Designing a minibinder against a HicA family toxin

The target is a type II toxin-antitoxin system HicA family toxin from Poribacteria bacterium.

Target sequence: MNQRDTFLDKARRNPNGLQFRAFEQLLHQCGWTQRRQRGSHRAWYSPSGYRLIVQPNRSMAKGYQVRQFLKQYNQEKADEEE

Starting binder, the first template: SEEEEQEAKEAALAARMSPANRRVFLAAIRTLKSRGLEDEAKDAYMLALTLVEDGDDGAFARMIRNYVDTVLQ

Co-folded model of the target and the binder:
């Protein structure tokens, strides 16, 4: 199991328990690109152009933003399989 | 106050939107705030700002509605 799949499993099991840097590393390993930053807010773009705004809560990712990522990631993977 | 400053930012951004996207944006903000989800409303504002700056009026409504739906799950 590669590192991306390990981070995905961690995010799926506990979206509220992911460190912010781990979340951004997961985004990067899934082919997402950060293109804008305004203060603590960072705009990440999926391979298909979906936009996700992320920012830390202290050192942690916000759980609902992790869930937003997972929903879009799963959708894009399903689209690729068709 | 911080609340008044945020409301001013929201109004200013809404003025830059098409009428249809403005309605979607303001409804999203109202919904999130009525649920006490002020931080999530700020995040919706930042998403809307990114979409406006990218000039992507066609995807605006879908992305804003999807964001709200995910928050409220």
């Amino acid at each position: 199991m590669n590192q991306r799949d390990t981070f995905l499993d961690k995010a799926r099991r506990n979206p509220n328990g992911l460190q912010f840097r781990a979340f951004e590393q997961l985004l990067h390993q899934c082919g997402w690109t950060q293109r804008r930053q305004r203060g603590s807010h960072r705009a990440w773009y999926s391979p298909s152009g979906y936009r996700l705004i992320v920012q830390p809560n202290r050192s942690m990712a916000k759980g609902y933003q992790v869930r937003q990522f997972l929903k879009q990631y799963n959708q894009e993977k399903a689209d690729e399989e068709e | 106050s911080e609340e008044e400053e945020q409301e001013a930012k929201e109004a200013a951004l809404a003025a830059r939107m098409s009428p249809a996207n403005r309605r979607v944006f303001l409804a999203a903000i109202r919904t999130l705030k009525s649920r006490g989800l002020e931080d999530e409303a700020k995040d919706a504002y930042m998403l809307a700002l990114t979409l406006v700056e990218d000039g992507d009026d066609g995807a605006f409504a879908r992305m804003i509605r999807n964001y709200v739906d995910t928050v409220l799950q």

All structures and binding effects here are computed predictions, which only experiments could confirm.

1. The first mutant is D43A+D54H, both in binder helix 3. D43 hydrogen-bonds to target H41, Q55, Y64 and Q65 and forms a salt bridge with K62, while D54 pairs with target R36 and R51 and hydrogen-bonds to Y45. The mutant greatly underperforms the template in silico and is dropped. No reliable bound arrangement emerges. Removing acids that face basic residues is the likely cause, but the two mutations cannot be separated here.

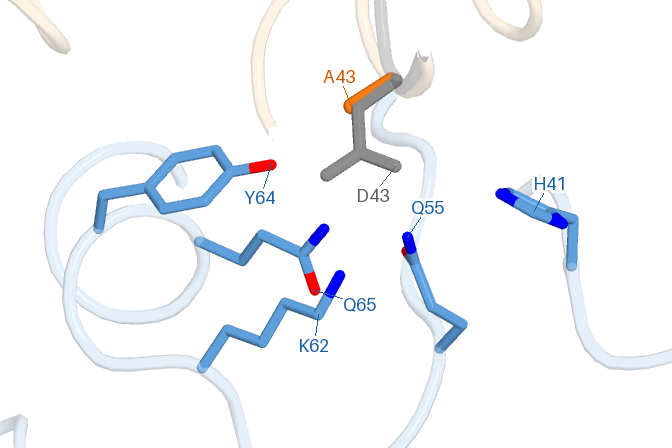
D43A laid onto the template's pose near target H41, Q55, K62, Y64 and Q65, with the old side chain gray, the new one orange and target residues blue. Dashes in these pictures mark polar contacts in a single prediction; a bond that most other predictions lack is treated as absent in the text.

2. M46Y changes a helix 3 methionine that rests against target R38, H41 and I53. The mutation is expected to help, and this mutant becomes the template. Tyrosine keeps the same neighbors, and its broad ring may cover them more fully. Elsewhere, binder D39 gains a salt bridge to target K62, while helix 4 loses some packing against target Y64 and R67.

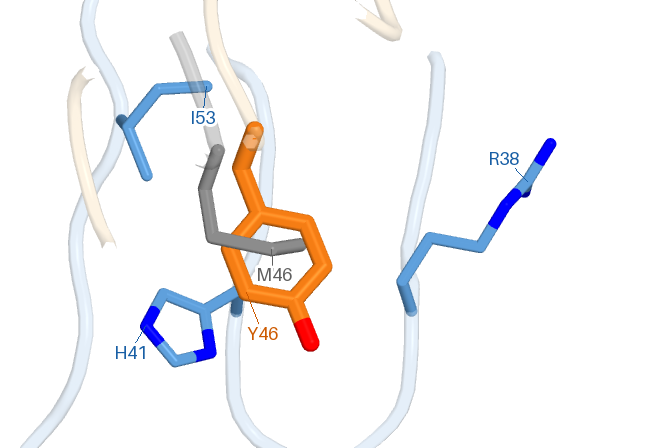
M46Y with target R38, H41 and I53.

3. E53K+D56Q alters two binder acids. E53, in helix 3, forms salt bridges with target R36 and R38, and D56, in the following loop, pairs with target R51. Together the mutations are expected to hurt badly, so the template stays. The complex cannot be modelled with confidence. A lysine facing arginines suggests repulsion, although losing the charge of D56 may also contribute.

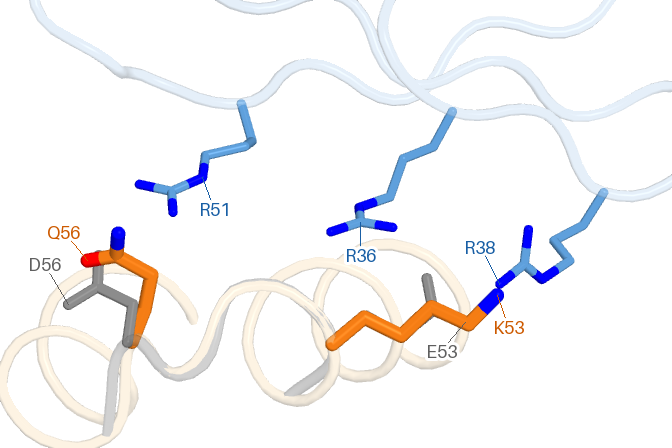
E53K+D56Q superimposed on the template's pose, with target R36, R38 and R51.

4. T70I replaces a helix 4 threonine that only grazes target Q68 and K71. In silico the mutant underperforms, and it is set aside. Isoleucine sits more firmly against both residues, and binder D43 gains a hydrogen bond to target Q55. These added contacts do not explain the decline.

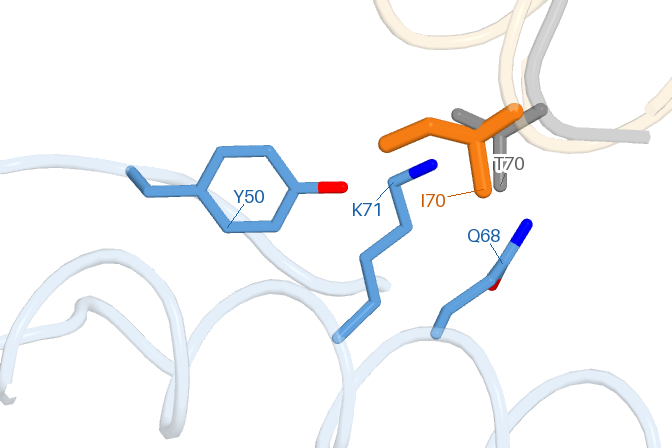
T70I beside target Y50, Q68 and K71.

5. D54K reverses the charge of the helix 3 aspartate that bridges target R36 and R51 and hydrogen-bonds to Y45. This is expected to hurt severely, and D54 is retained. The prediction yields no dependable placement for the binder. The site probably needs a carboxylate, which can attract the arginines while accepting a hydrogen bond from the tyrosine.

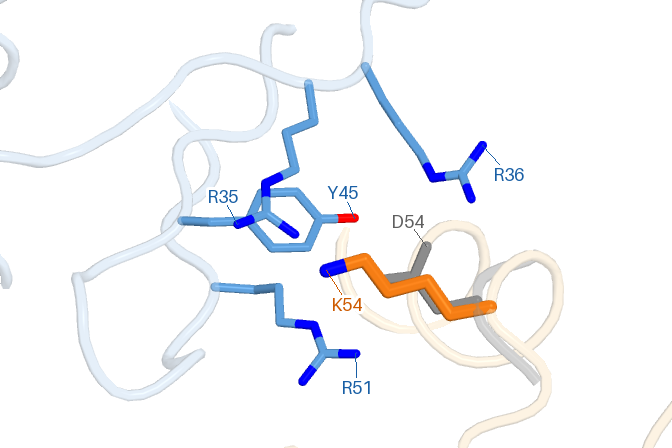
D54K laid onto the template's pose, with target R35, R36, Y45 and R51.

6. Y67F removes the hydroxyl from a helix 4 tyrosine that lies against target Q68. The mutant outperforms the template in silico and replaces it, carrying M46Y+Y67F forward. Phenylalanine touches target Y64 as well as Q68, so a less polar ring may settle better beside the target's aromatic side chain. Binder D43 also takes over from D39 in pairing with target K62, and binder T50 and D54 gain packing against target R51.

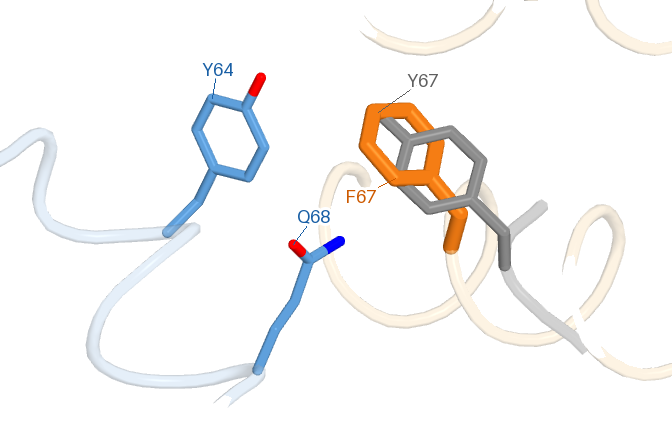
Y67F with target Y64 and Q68.

7. T70I is now made in the F67 template, where the threonine leans on target R67 and Q68. It underperforms by a wide margin in silico and is not kept. There is no trustworthy complex from which to read new contacts, so the cause is unclear.

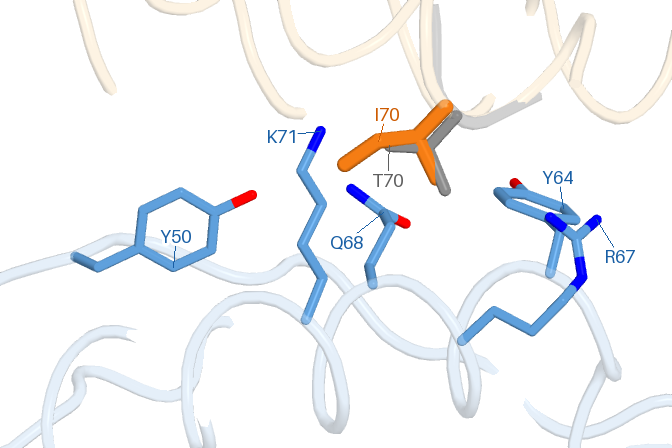
T70I among target Y50, Y64, R67, Q68 and K71.

8. Y46M+T70I changes both contacting helices. Binder Y46 covers target R38, H41 and I53, and T70 meets target R67 and Q68. The pair is expected to hurt greatly, leaving the template unchanged. Again the binder's placement is uncertain. Because T70I alone does much the same, this mutant says little about methionine at position 46.

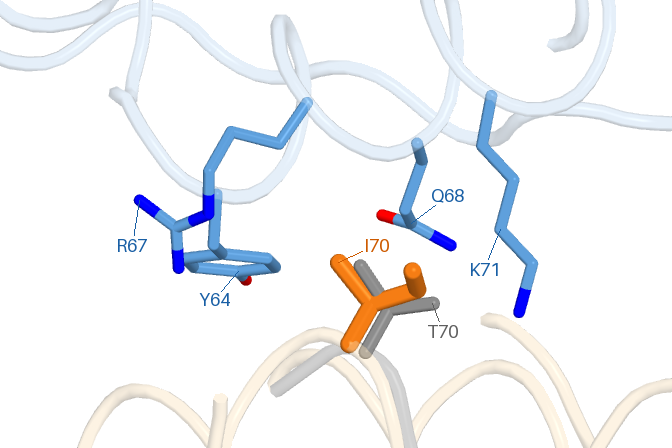
The T70I mutation with target Y64, R67, Q68 and K71.

9. T50E puts an acid in place of a helix 3 threonine that touches target Y45 and R51. The mutant underperforms in silico and is discarded. Glutamate forms salt bridges with target R36 and R38, hydrogen-bonds to Y45 and contacts A43. However, binder E53 loses its own bridges to those arginines, and D54 loses packing against target Y45. The new acid appears to compete for partners that are already engaged.

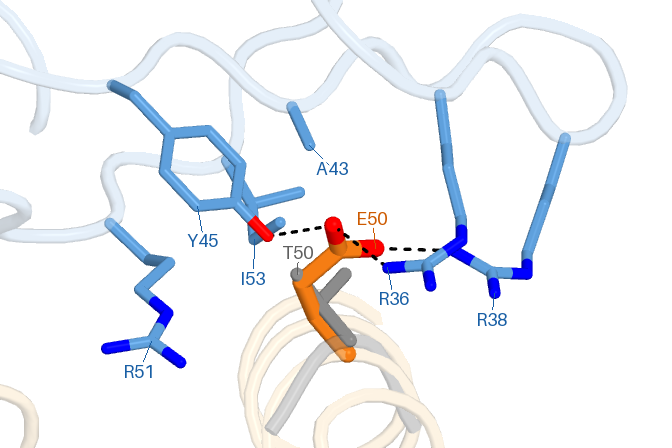
T50E with target R36, R38, A43, Y45, R51 and I53.

10. Y46S puts a small polar residue where the helix 3 ring lies across target R38, H41 and I53. The change is expected to hurt a great deal, so tyrosine stays. No convincing binding mode is found. Serine is probably too short to cover a patch that both methionine and tyrosine can reach.

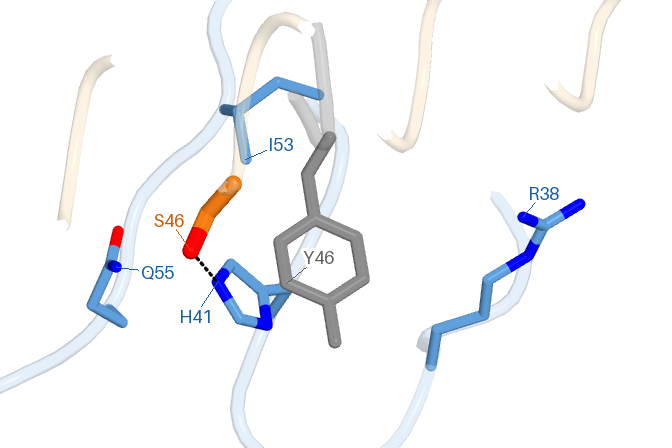
Y46S near target R38, H41, I53 and Q55.

11. A44L+T70I changes a helix 3 alanine with no consistent target contact, along with the helix 4 threonine beside target R67 and Q68. This combination outperforms the template in silico, and both mutations are carried forward. I70 lies against target R67, Q68 and K71, with a backbone hydrogen bond to R67, while L44 still makes no lasting contact with the target. Mutant 7 differs only in lacking A44L, so leucine makes the difference when I70 is present. It may improve packing within the binder and so position helix 4, though A44L alone is untested.

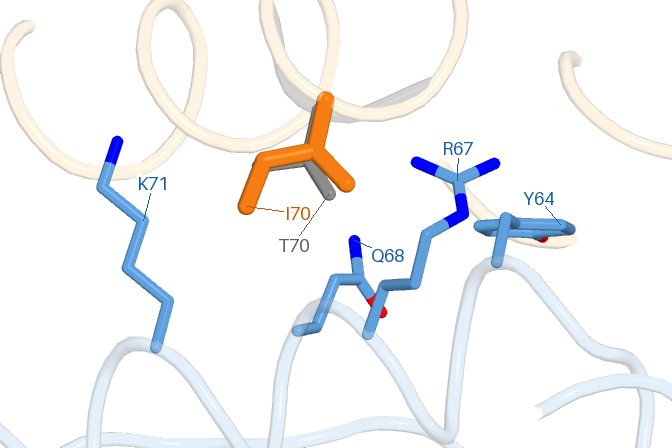
The T70I mutation beside target Y64, R67, Q68 and K71.

12. N66S shortens a helix 4 asparagine that hydrogen-bonds to target Y50. Predicted performance is about level, and the template keeps N66. Serine makes no persistent target contact, and binder Q73 also loses its hydrogen bond to target R67. These bonds seem dispensable, perhaps because water can satisfy the same groups.

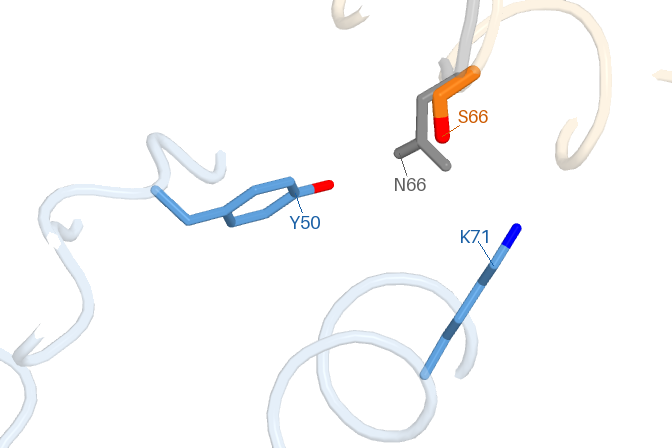
N66S with target Y50 and K71.

13. L49K replaces a helix 3 leucine lying alongside target R38. In silico the mutant underperforms heavily, and leucine is retained. Lysine still touches that arginine but brings a positive charge close to it. Repulsion is the likely problem, and a new hydrogen bond from binder N66 to target K71 does not make up for it.

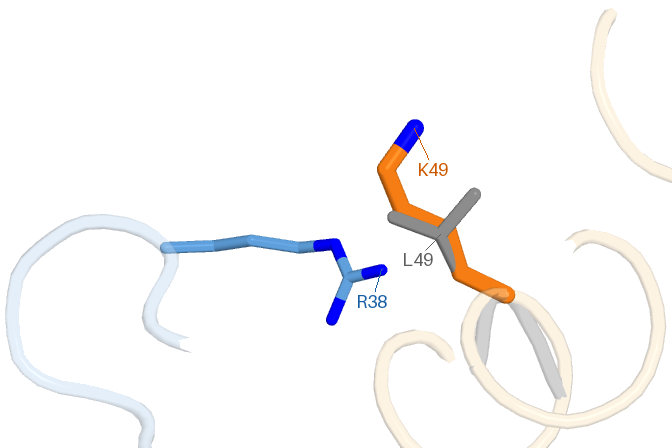
L49K next to target R38.

14. D54Y places an aromatic ring at the helix 3 position that pairs with target R36 and R51 and hydrogen-bonds to Y45. It is expected to hurt sharply and is dropped. The binder has no well-defined position on the target. Since tyrosine is neutral, the repulsion possible in D54K need not be the whole story: both results fit a need for a compact acid here.

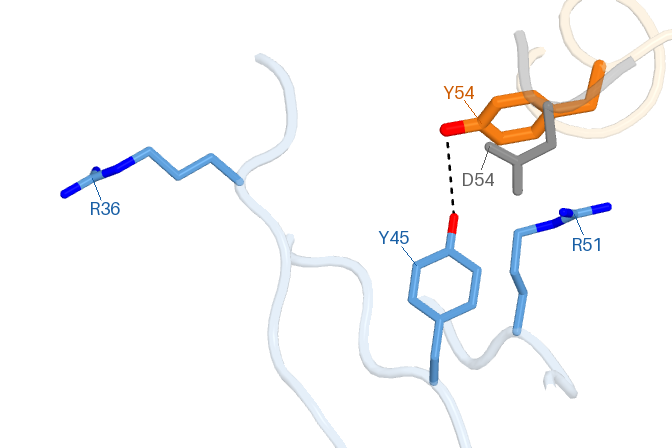
D54Y with target R36, Y45 and R51.

15. Y46M+M63Q exchanges the ring over target R38, H41 and I53, and also a helix 4 methionine touching target Y50 and R51. The mutant roughly matches the template in silico and is not adopted. M46 keeps the ring's partners, while Q63 contacts target Y50 and hydrogen-bonds to the backbone of target R51. Given mutant 2, glutamine might offset a cost of losing tyrosine, but other contacts also shift and neither mutation is isolated on this template.

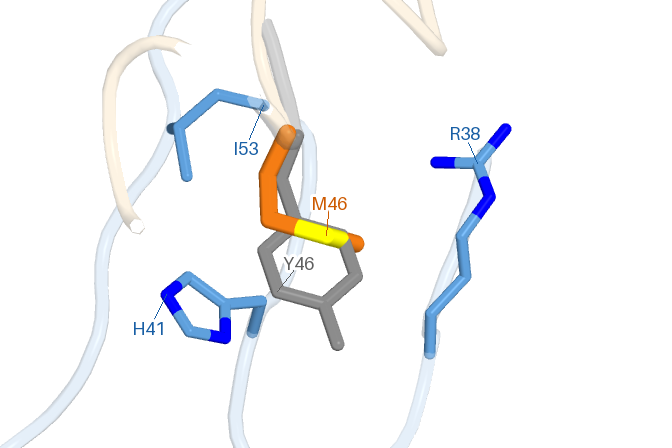
The Y46M mutation with target R38, H41 and I53.

16. I70A trims the helix 4 isoleucine that contacts target R67, Q68 and K71. Little change is expected, and I70 stays. Alanine reaches only target Q68, and binder N66 loses its hydrogen bond to target Y50. The isoleucine's extra contacts therefore seem to add little, consistent with L44 mattering more in mutant 11.

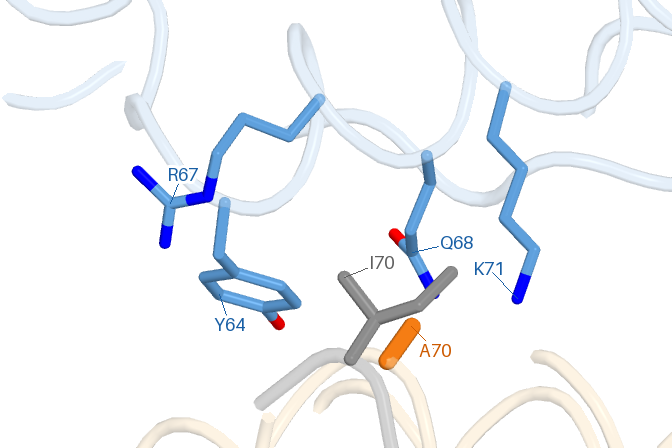
I70A near target Y64, R67, Q68 and K71.

17. E40L substitutes a hydrophobic residue for a helix 3 glutamate resting on target Y64. The mutant strongly underperforms in silico, so E40 remains. Leucine still touches that tyrosine, but binder T50 loses contact with target R51, and I70 loses its packing and backbone hydrogen bond with target R67. The local contact does not explain the result; losing negative charge near a basic surface, or a shift in how the binder sits, may be responsible.

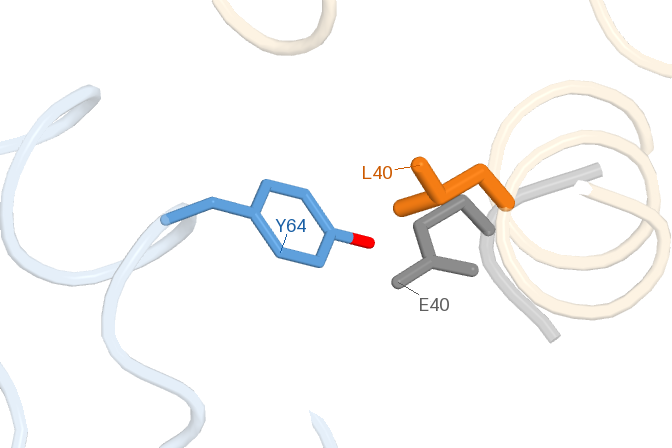
E40L beside target Y64.

The best design is mutant 11, which carries A44L+M46Y+Y67F+T70I and far outperforms the starting binder in silico.

Final sequence: SEEEEQEAKEAALAARMSPANRRVFLAAIRTLKSRGLEDEAKDLYYLALTLVEDGDDGAFARMIRNFVDIVLQ

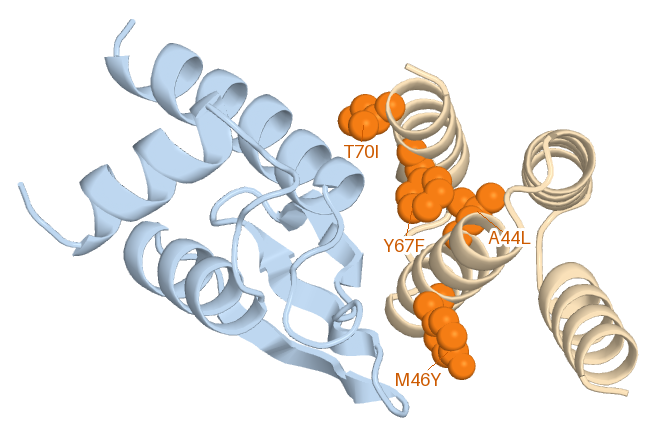
The whole final complex, with the target pale blue, the binder pale orange and side chains that differ from the start as orange spheres.

The predictions favor an acidic helix 3 laid across the target's basic face. The clearest preference is for aspartate at binder position 54, between target R36, R51 and Y45. Binder D43, E53 and D56 extend the charge pairing to target K62 and the arginines, although each is changed only in a double mutant. Glutamate is also preferred to leucine at position 40.

For packing, the predictions favor a large side chain at binder position 46, tyrosine or otherwise methionine, over target R38, H41 and I53. They also favor leucine at 49, threonine at 50, and phenylalanine at 67 against target Y64 and Q68. Isoleucine at 70 is favored only alongside leucine at 44, and alanine then does about as well. Position 66 tolerates serine. The changes to avoid are positive charge beside the target's arginines, loss of the acid at 54, a small residue at 46, and an extra acid at 50 that competes for existing salt bridges.